# Nanobody variants against a Nitrospira DUF2513 domain-containing protein

Target sequence: MTMSIAIDRAHIQRVLTALRERGTRCPLESIEGLCSDLTTDQIFLAVDYLTRKGQVCLTLDTDRNYWVQA

Starting nanobody, numbered sequentially along the chain: QWQLVESGGGLVQAGGSLRLSCTASGFTASDFMDGWYRQTAGNEREWVAFIIVGDVTLYADSVKGRFTISRDNAKNTVYLQMNSLKPEDTAVYYCATLRPGENLELSWGQGTPVTVSS

Co-folded model of the target and the binder:
Amino acid sequence: MTMSIAIDRAHIQRVLTALRERGTRCPLESIEGLCSDLTTDQIFLAVDYLTRKGQVCLTLDTDRNYWVQA
Amino acid sequence: QWQLVESGGGLVQAGGSLRLSCTASGFTASDFMDGWYRQTAGNEREWVAFIIVGDVTLYADSVKGRFTISRDNAKNTVYLQMNSLKPEDTAVYYCATLRPGENLELSWGQGTPVTVSS
């Protein structure tokens, strides 16, 4: 039997909205500051989902830092 | 029907190492998010490590530098290499994956217990 936790669509929308309002790329690790009411795992799950759906762009710079931009 | 099976837990002395495995059946593990959570008695599950799209790896501060998540898509298996284990790492470890489709759910297996003695 597989157990699961539902991922709240409101959390995904909150992350997307924060990235859109920023208007510039955001370091992946800095999203916690934009969405301080969400836990780290909720934020990373949202970014993974949004990237796979094409609603945000996840990029790697030459110093191996990840950036997210809506 | 798909399922996730964790293995590799056990009893180990502080400073030791364990390698946990999570094998998926009934679906292909590839670029989907995979991760590890752990849970101690009386507490909520806490995340330990994620590997997300593009093989980006993310770790909880408490395990950075000691644990390494990886995956082998040919074997449908995700690994957690746990080094320099501490008694505080004692927990049941669960692997988790984000299921494809509209459900937006993390799914995980039955867990593999890890005990680190001092």
């Amino acid at each position: 039997m597989t157990m699961s936790i539902a991922i709240d669509r409101a959390h995904i929308q909150r992350v997307l909205t924060a990235l859109r309002e920023r208007g510039t790329r955001c370091p992946l690790e800095s999203i916690e500051g934009l969405c301080s009411d969400l836990t780290t795992d909720q934020i990373f799950l949202a970014v993974d989902y949004l990237t796979r759906k094409g609603q945000v762009c996840l990029t790697l710079d030459t110093d191996r830092n990840y950036w997210v931009q809506a | 029907q798909w399922q996730l099976v964790e293995s590799g837990g056990g009893l180990v002395q502080a400073g030791g190492s364990l390698r946990l495995s999570c094998t998926a059946s009934g679906f292909t593990a590839s670029d989907f998010m995979d991760g590890w959570y752990r849970q101690t008695a009386g507490n909520e599950r806490e995340w330990v490590a994620f590997i997300i799209v593009g093989d980006v790896t993310l770790y909880a501060d408490s395990v950075k530098g000691r644990f390494t998540i990886s995956r082998d898509n040919a074997k449908n298996t995700v690994y957690l290499q746990m080094n320099s284990l501490k008694p505080e790492d004692t927990a049941v470890y669960y692997c988790a994956t984000l299921r494809p489709g509209e459900n937006l759910e993390l799914s995980w297996g039955q867990g593999t217990p890890v005990t680190v003695s001092s």

All structures and effects of sequence changes described here are computed predictions, not measurements.

## Asn52, Asp56 and Tyr105

Does the binder gain affinity with asparagine in place of Ile52, aspartate in place of Val56 and tyrosine in place of Glu105?

Result: No, predicted binding gets weaker. Neither design docks reliably, so contacts cannot explain the effect of these CDR2 and CDR3 changes. The start remains the incumbent, the best design so far.

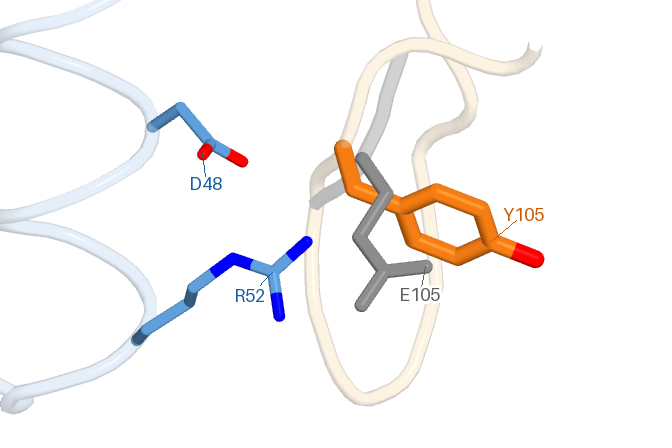
Tyrosine (orange) in place of Glu105 (gray) near target Asp48 and Arg52 (blue), with the old binder overlaid on the new pose. Here and below, any dashes link polar atoms that lie close in one sampled model; a bond that most other predictions lack is treated as absent in the text.

## Tyr32

Could you check whether tyrosine in place of Phe32 gives the target a stronger partner?

Result: Yes, a far stronger predicted partner, which becomes the incumbent. The binder now settles into a defined position, with this CDR1 residue's backbone hydrogen-bonding to target Arg52. That bond does not itself explain why the added hydroxyl helps.

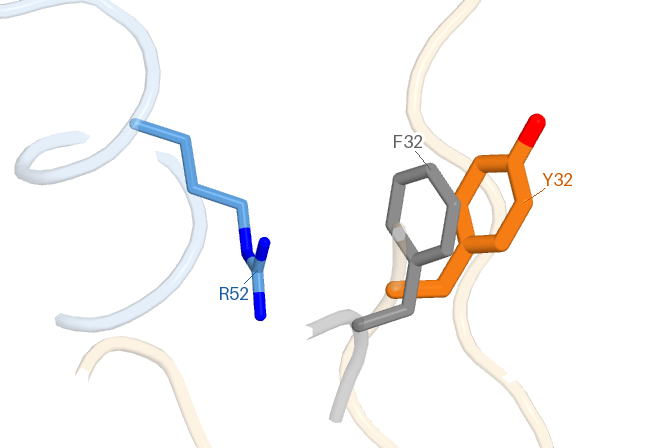
Tyrosine in place of Phe32, beside target Arg52.

## Trp56 and Phe98

Are tryptophan in place of Val56 and phenylalanine in place of Leu98 likely to hurt the interaction?

Result: Yes, they are predicted to hurt it badly. In the incumbent, Val56 in CDR2 rests against target Tyr66, and Leu98 in CDR3 against target Leu45. The variant has no reliable placement, perhaps because one or both rings are too bulky.

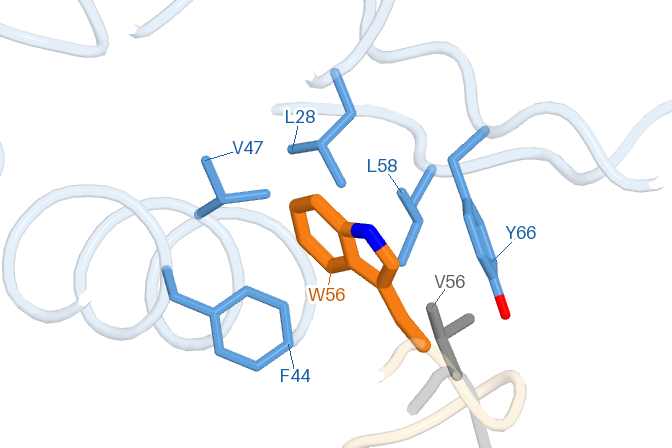
Tryptophan in place of Val56, near target Leu28, Phe44 and Tyr66.

## Trp32, Tyr56 and Tyr58

Does binding strengthen with tryptophan in place of Tyr32 and tyrosines in place of binder Val56 and Leu58?

Result: No, modelled binding gets far weaker. Trp32 leans on target Arg52, but binder positions 31 and 32 lose their backbone hydrogen bonds to it. The CDR2 tyrosines find contacts, which apparently do not compensate.

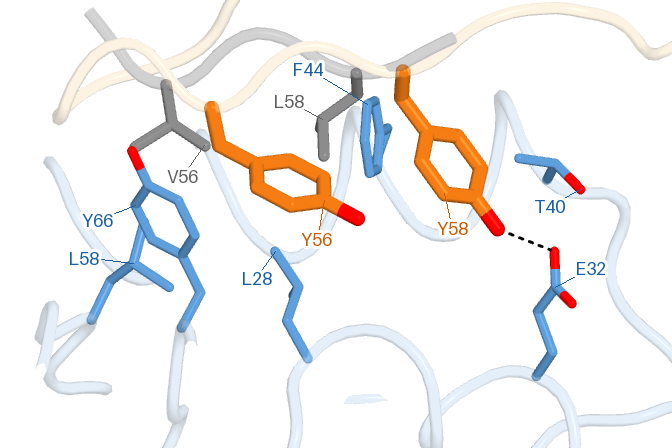
Tyrosines in place of binder Val56 and Leu58, near target Leu28, Thr40, Phe44 and Tyr66.

## Leu54

Does leucine in place of Gly54 make a stronger partner than the incumbent?

Result: No, a predicted equivalent, so the incumbent stays. Gly54 in CDR2 has no lasting contact, whereas leucine reaches target Leu58, Thr59 and Tyr66. Losses elsewhere may offset this, including binder Tyr37's hydrogen bond to target Asp41.

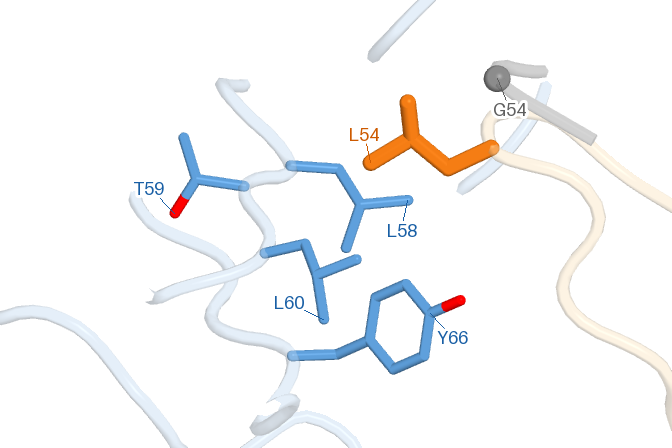
Leucine in place of Gly54, near target Leu58, Thr59 and Tyr66.

## Ala33, Leu54 and Gly105

Is the interaction likely to suffer with alanine in place of Met33, leucine in place of Gly54 and glycine in place of Glu105?

Result: No, it is predicted to improve, and all three changes carry forward. Ala33 in CDR1 only grazes target Leu45 and Asp48, where methionine packed, and Gly105 gives up a hydrogen bond to target Ser4. However, Leu54 engages the target strands and binder Val53 gains packing against target Asp48. Since Leu54 alone is neutral, trimming one or both of the other side chains probably helps.

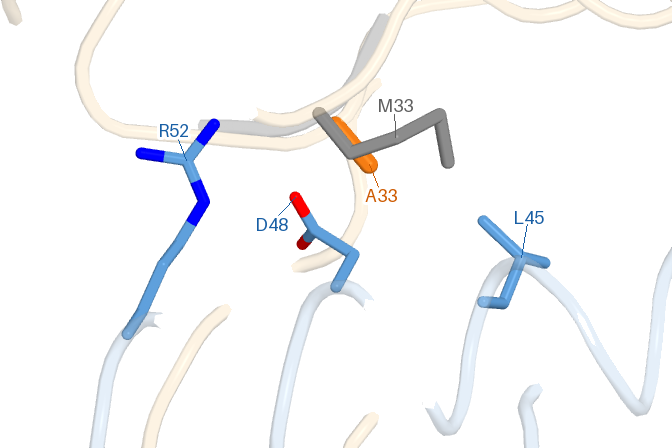
Alanine in place of Met33, near target Leu45, Asp48 and Arg52.

## His33

Does histidine in place of Ala33 strengthen binding?

Result: No, predicted binding gets far weaker. Histidine holds no stable contact, and binder Trp47 loses its hydrogen bond to target Asp41 while Val53 loses its packing against target Asp48. The ring may not fit where alanine sits.

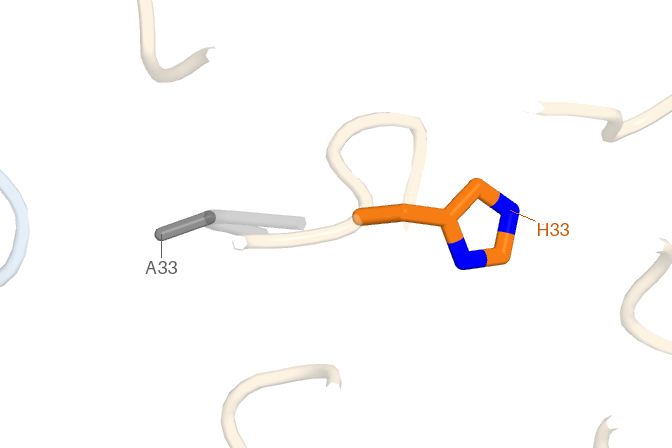
Histidine in place of Ala33, with the old binder overlaid on the new pose and no target residue near enough to draw.

## Gln30 and Leu50

Could you check whether glutamine in place of Ser30 and leucine in place of Phe50 make a stronger partner?

Result: Yes, a stronger predicted partner, and both changes are kept. Position 30 in CDR1 retains its backbone bond to target Arg52. Leu50 in CDR2 touches target Phe44 as well as Leu45, and framework Tyr37 regains its hydrogen bond to target Asp41. Leucine may fit this hydrophobic helix face better, though its effect is not isolated.

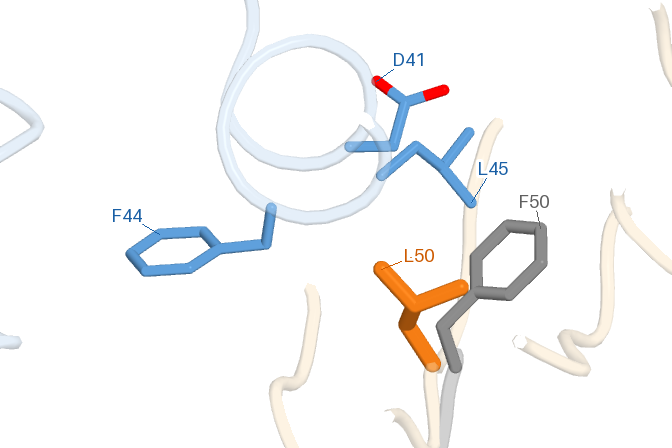
Leucine in place of Phe50, near target Asp41, Phe44 and Leu45.

## Tyr50, Leu100 and Tyr104

Would tyrosines in place of Leu50 and Leu104, with leucine in place of Pro100, hurt the interaction?

Result: Yes, the predicted harm is large. In CDR3, both new residues keep contact with target Tyr49 and find additional neighbours. But Tyr50 trades target Phe44 for Asp41, which binder Tyr37 releases, suggesting that the ring crowds this spot.

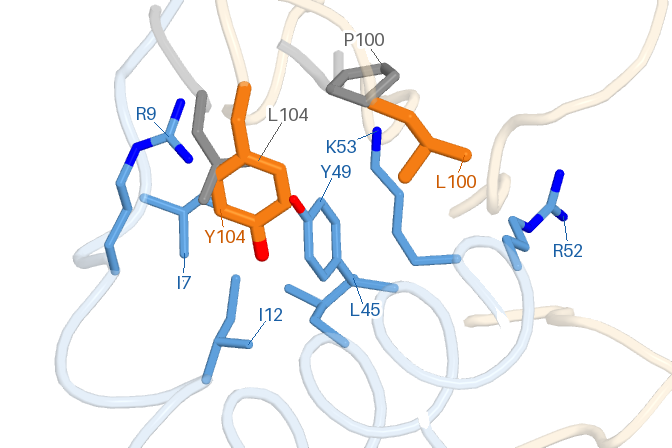
Tyrosine in place of Leu104 and leucine in place of Pro100, near target Ile12, Tyr49 and Arg52.

## Lys33

Does lysine in place of Ala33 tighten binding?

Result: No, computed binding gets far weaker. Lysine forms a salt bridge with target Asp48 but brings its positive charge close to target Arg52, and binder Val53, Leu98 and Pro100 lose packing contacts. Together with the histidine result, this suggests that small size matters more here than charge pairing.

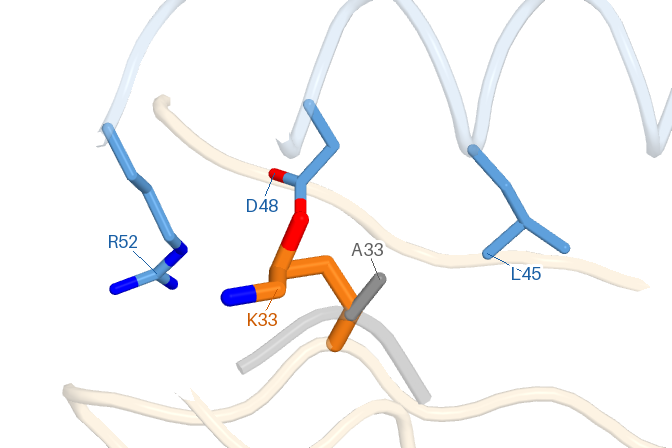
Lysine in place of Ala33, near target Leu45, Asp48 and Arg52.

## Gln31 and Tyr102

Do glutamine in place of Asp31 and tyrosine in place of Glu102 give the target a stronger partner?

Result: No, a weaker one is predicted. Position 31 keeps its backbone bond to target Arg52, while position 102 in CDR3 loses its faint contact with target Arg9. Both changes remove negative charge near an arginine, which may cost attraction.

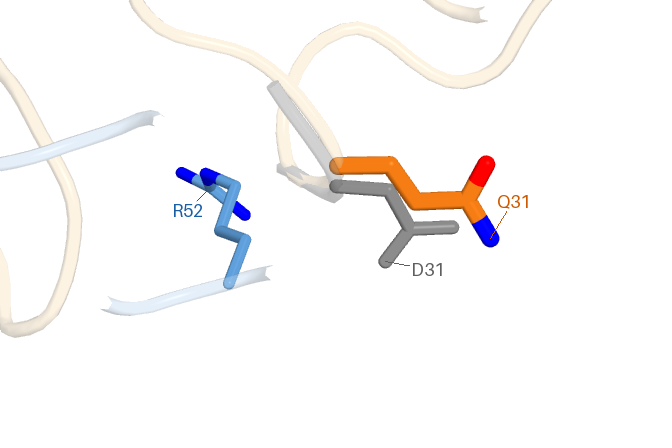
Glutamine in place of Asp31, beside target Arg52.

## Phe50 and Asp100

Could you tell me whether phenylalanine in place of Leu50 and aspartate in place of Pro100 are likely to hurt?

Result: Yes, they are expected to weaken the interaction. Asp100 stays against target Tyr49 and adds salt bridges to target Arg9 and Lys53, but Phe50 exchanges target Phe44 for Asp41. Poorer hydrophobic packing, or the loss of proline's rigidity, may outweigh the new charge pairs.

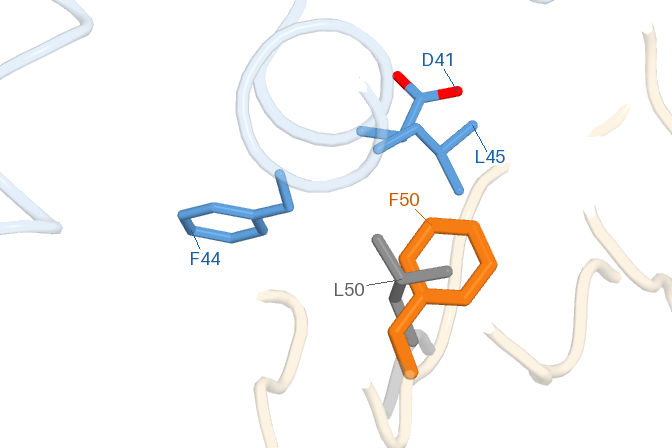
Phenylalanine in place of Leu50, near target Asp41, Phe44 and Leu45.

## Leu53 and Gly104

Do leucine in place of Val53 and glycine in place of Leu104 strengthen binding?

Result: No, modelled binding gets far weaker. Leu53 keeps the backbone bond to target Asp48 but stops packing against it. Gly104 bonds to the backbone of target Ile7 but has no side chain to cover target Asp8, Ile12 and Tyr49, plausibly a costly loss.

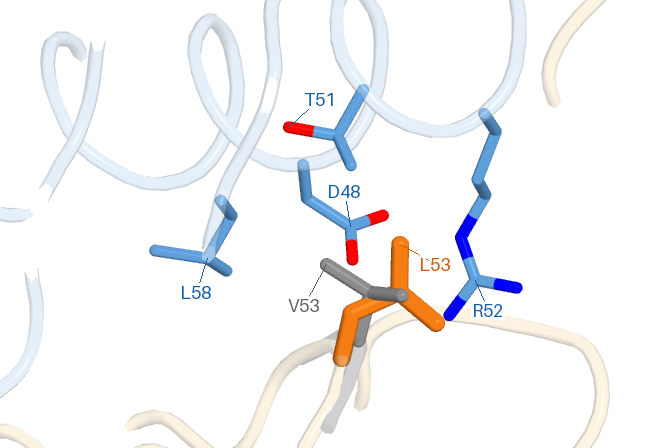
Leucine in place of Val53, near target Asp48, Thr51 and Arg52.

## Phe50, Lys58 and Asp100

Is the binder a stronger partner with phenylalanine in place of Leu50, lysine in place of Leu58 and aspartate in place of Pro100?

Result: No, it is predicted to be weaker. Lys58 still meets target Phe44 and Asp100 again forms its salt bridges. However, Phe50 leaves target Phe44, and binder Leu54 and Val56 lose target Tyr66 and Leu28 respectively, suggesting a looser CDR2 fit.

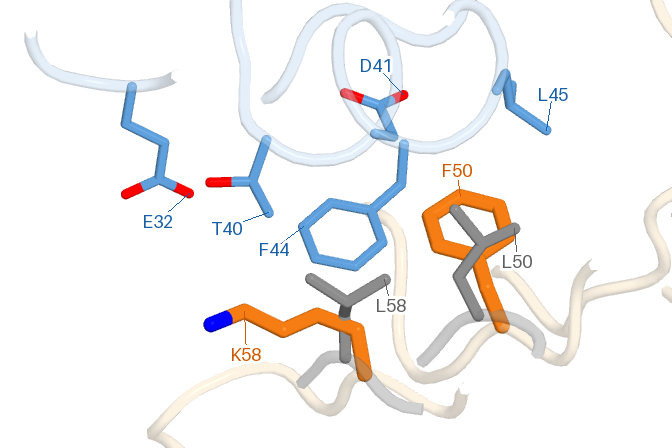
Phenylalanine in place of Leu50 and lysine in place of binder Leu58, near target Thr40, Asp41, Phe44 and Leu45.

## Ser30, Phe50 and Lys58

Would serine in place of Gln30, phenylalanine in place of Leu50 and lysine in place of binder Leu58 harm the interaction?

Result: Yes, predicted binding falls sharply. Ser30 keeps the bond to target Arg52, and Lys58 stays on target Phe44. Phe50 again shifts from Phe44 to target Asp41, and binder Tyr37 loses its hold there, consistent with a ring fitting less well.

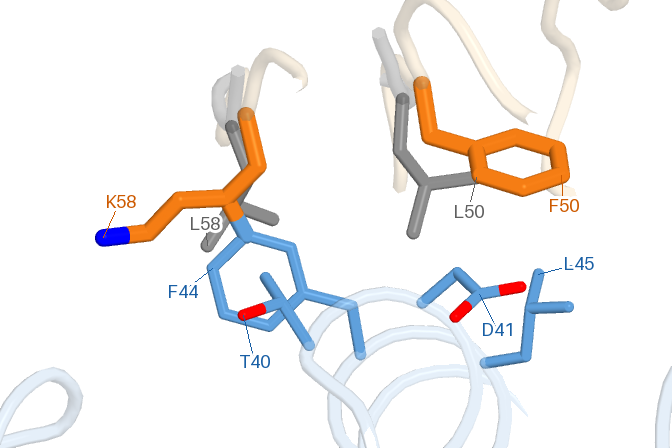
Phenylalanine in place of Leu50 and lysine in place of binder Leu58, with target Thr40, Asp41, Phe44 and Leu45.

## Ile50, Val54 and Ile104

Does binding strengthen with isoleucines in place of Leu50 and Leu104, and valine in place of Leu54?

Result: No, computed binding gets weaker. Both isoleucines preserve the leucines' contacts, but the shorter Val54 only brushes target Leu58 and Tyr66, and binder Tyr37, Trp47 and Val53 each lose some packing. Shape seems to matter even among similar hydrophobic residues.

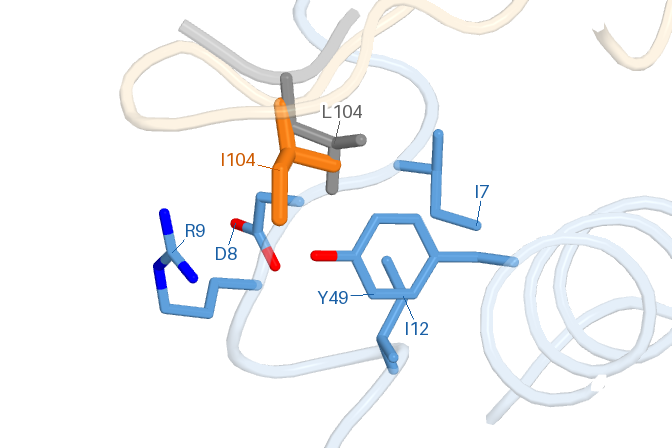
Isoleucine in place of Leu104, near target Asp8, Arg9, Ile12 and Tyr49.

## Gly54 and His106

Do glycine in place of Leu54 and histidine in place of Leu106 make a stronger partner than the incumbent?

Result: No, a far weaker one is predicted. In CDR3, His106 turns a light touch on target Ile5 into packing and a hydrogen bond. Gly54 bonds to target Tyr66 through its backbone but gives up leucine's packing, and binder Tyr37 detaches from target Asp41. Neither change can be blamed alone.

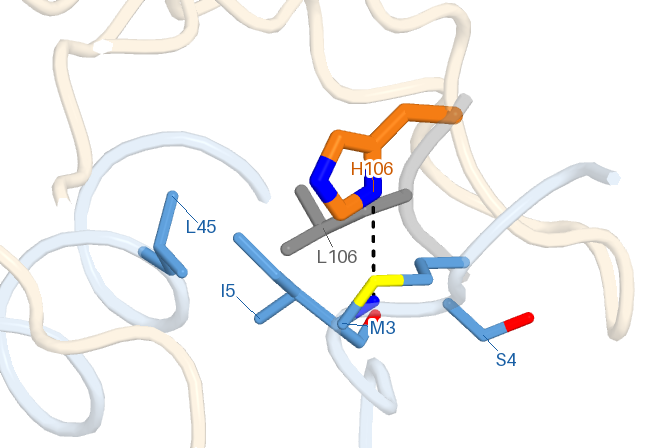
Histidine in place of Leu106, near target Met3, Ile5 and Leu45.

## Which design ranks highest?

The variant carrying Gln30, Tyr32, Ala33, Leu50, Leu54 and Gly105 has a confidently modelled interface and is predicted to bind far better than the start.

Its sequence: QWQLVESGGGLVQAGGSLRLSCTASGFTAQDYADGWYRQTAGNEREWVALIIVLDVTLYADSVKGRFTISRDNAKNTVYLQMNSLKPEDTAVYYCATLRPGENLGLSWGQGTPVTVSS

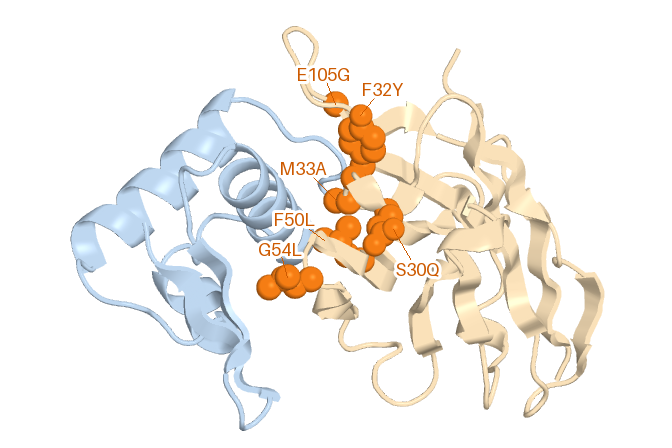
The final complex, with the target pale blue, the binder pale orange and the changed side chains as orange spheres.

## What does this target want from a binder?

The predictions favor aliphatic side chains against the target helix bearing Phe44, Leu45 and Tyr49, supplied by binder Leu50, Ile52, Val53, Leu58, Leu98, Pro100 and Leu104. Binder Leu54 and Val56 extend this surface to target Tyr66. Hydrogen bonds join binder Tyr37 to target Asp41, the Val53 backbone to target Asp48, and the backbones of Gln30 and Asp31 to target Arg52.

The clearest predicted preferences, from single changes, are tyrosine over phenylalanine at binder position 32, and small alanine over histidine or lysine at 33. Combined changes suggest, less firmly, avoiding aromatic rings at 50, 56 and 98 and keeping leucine at 104. New salt bridges bring no predicted gain in these variants, where they come with a loss of existing packing.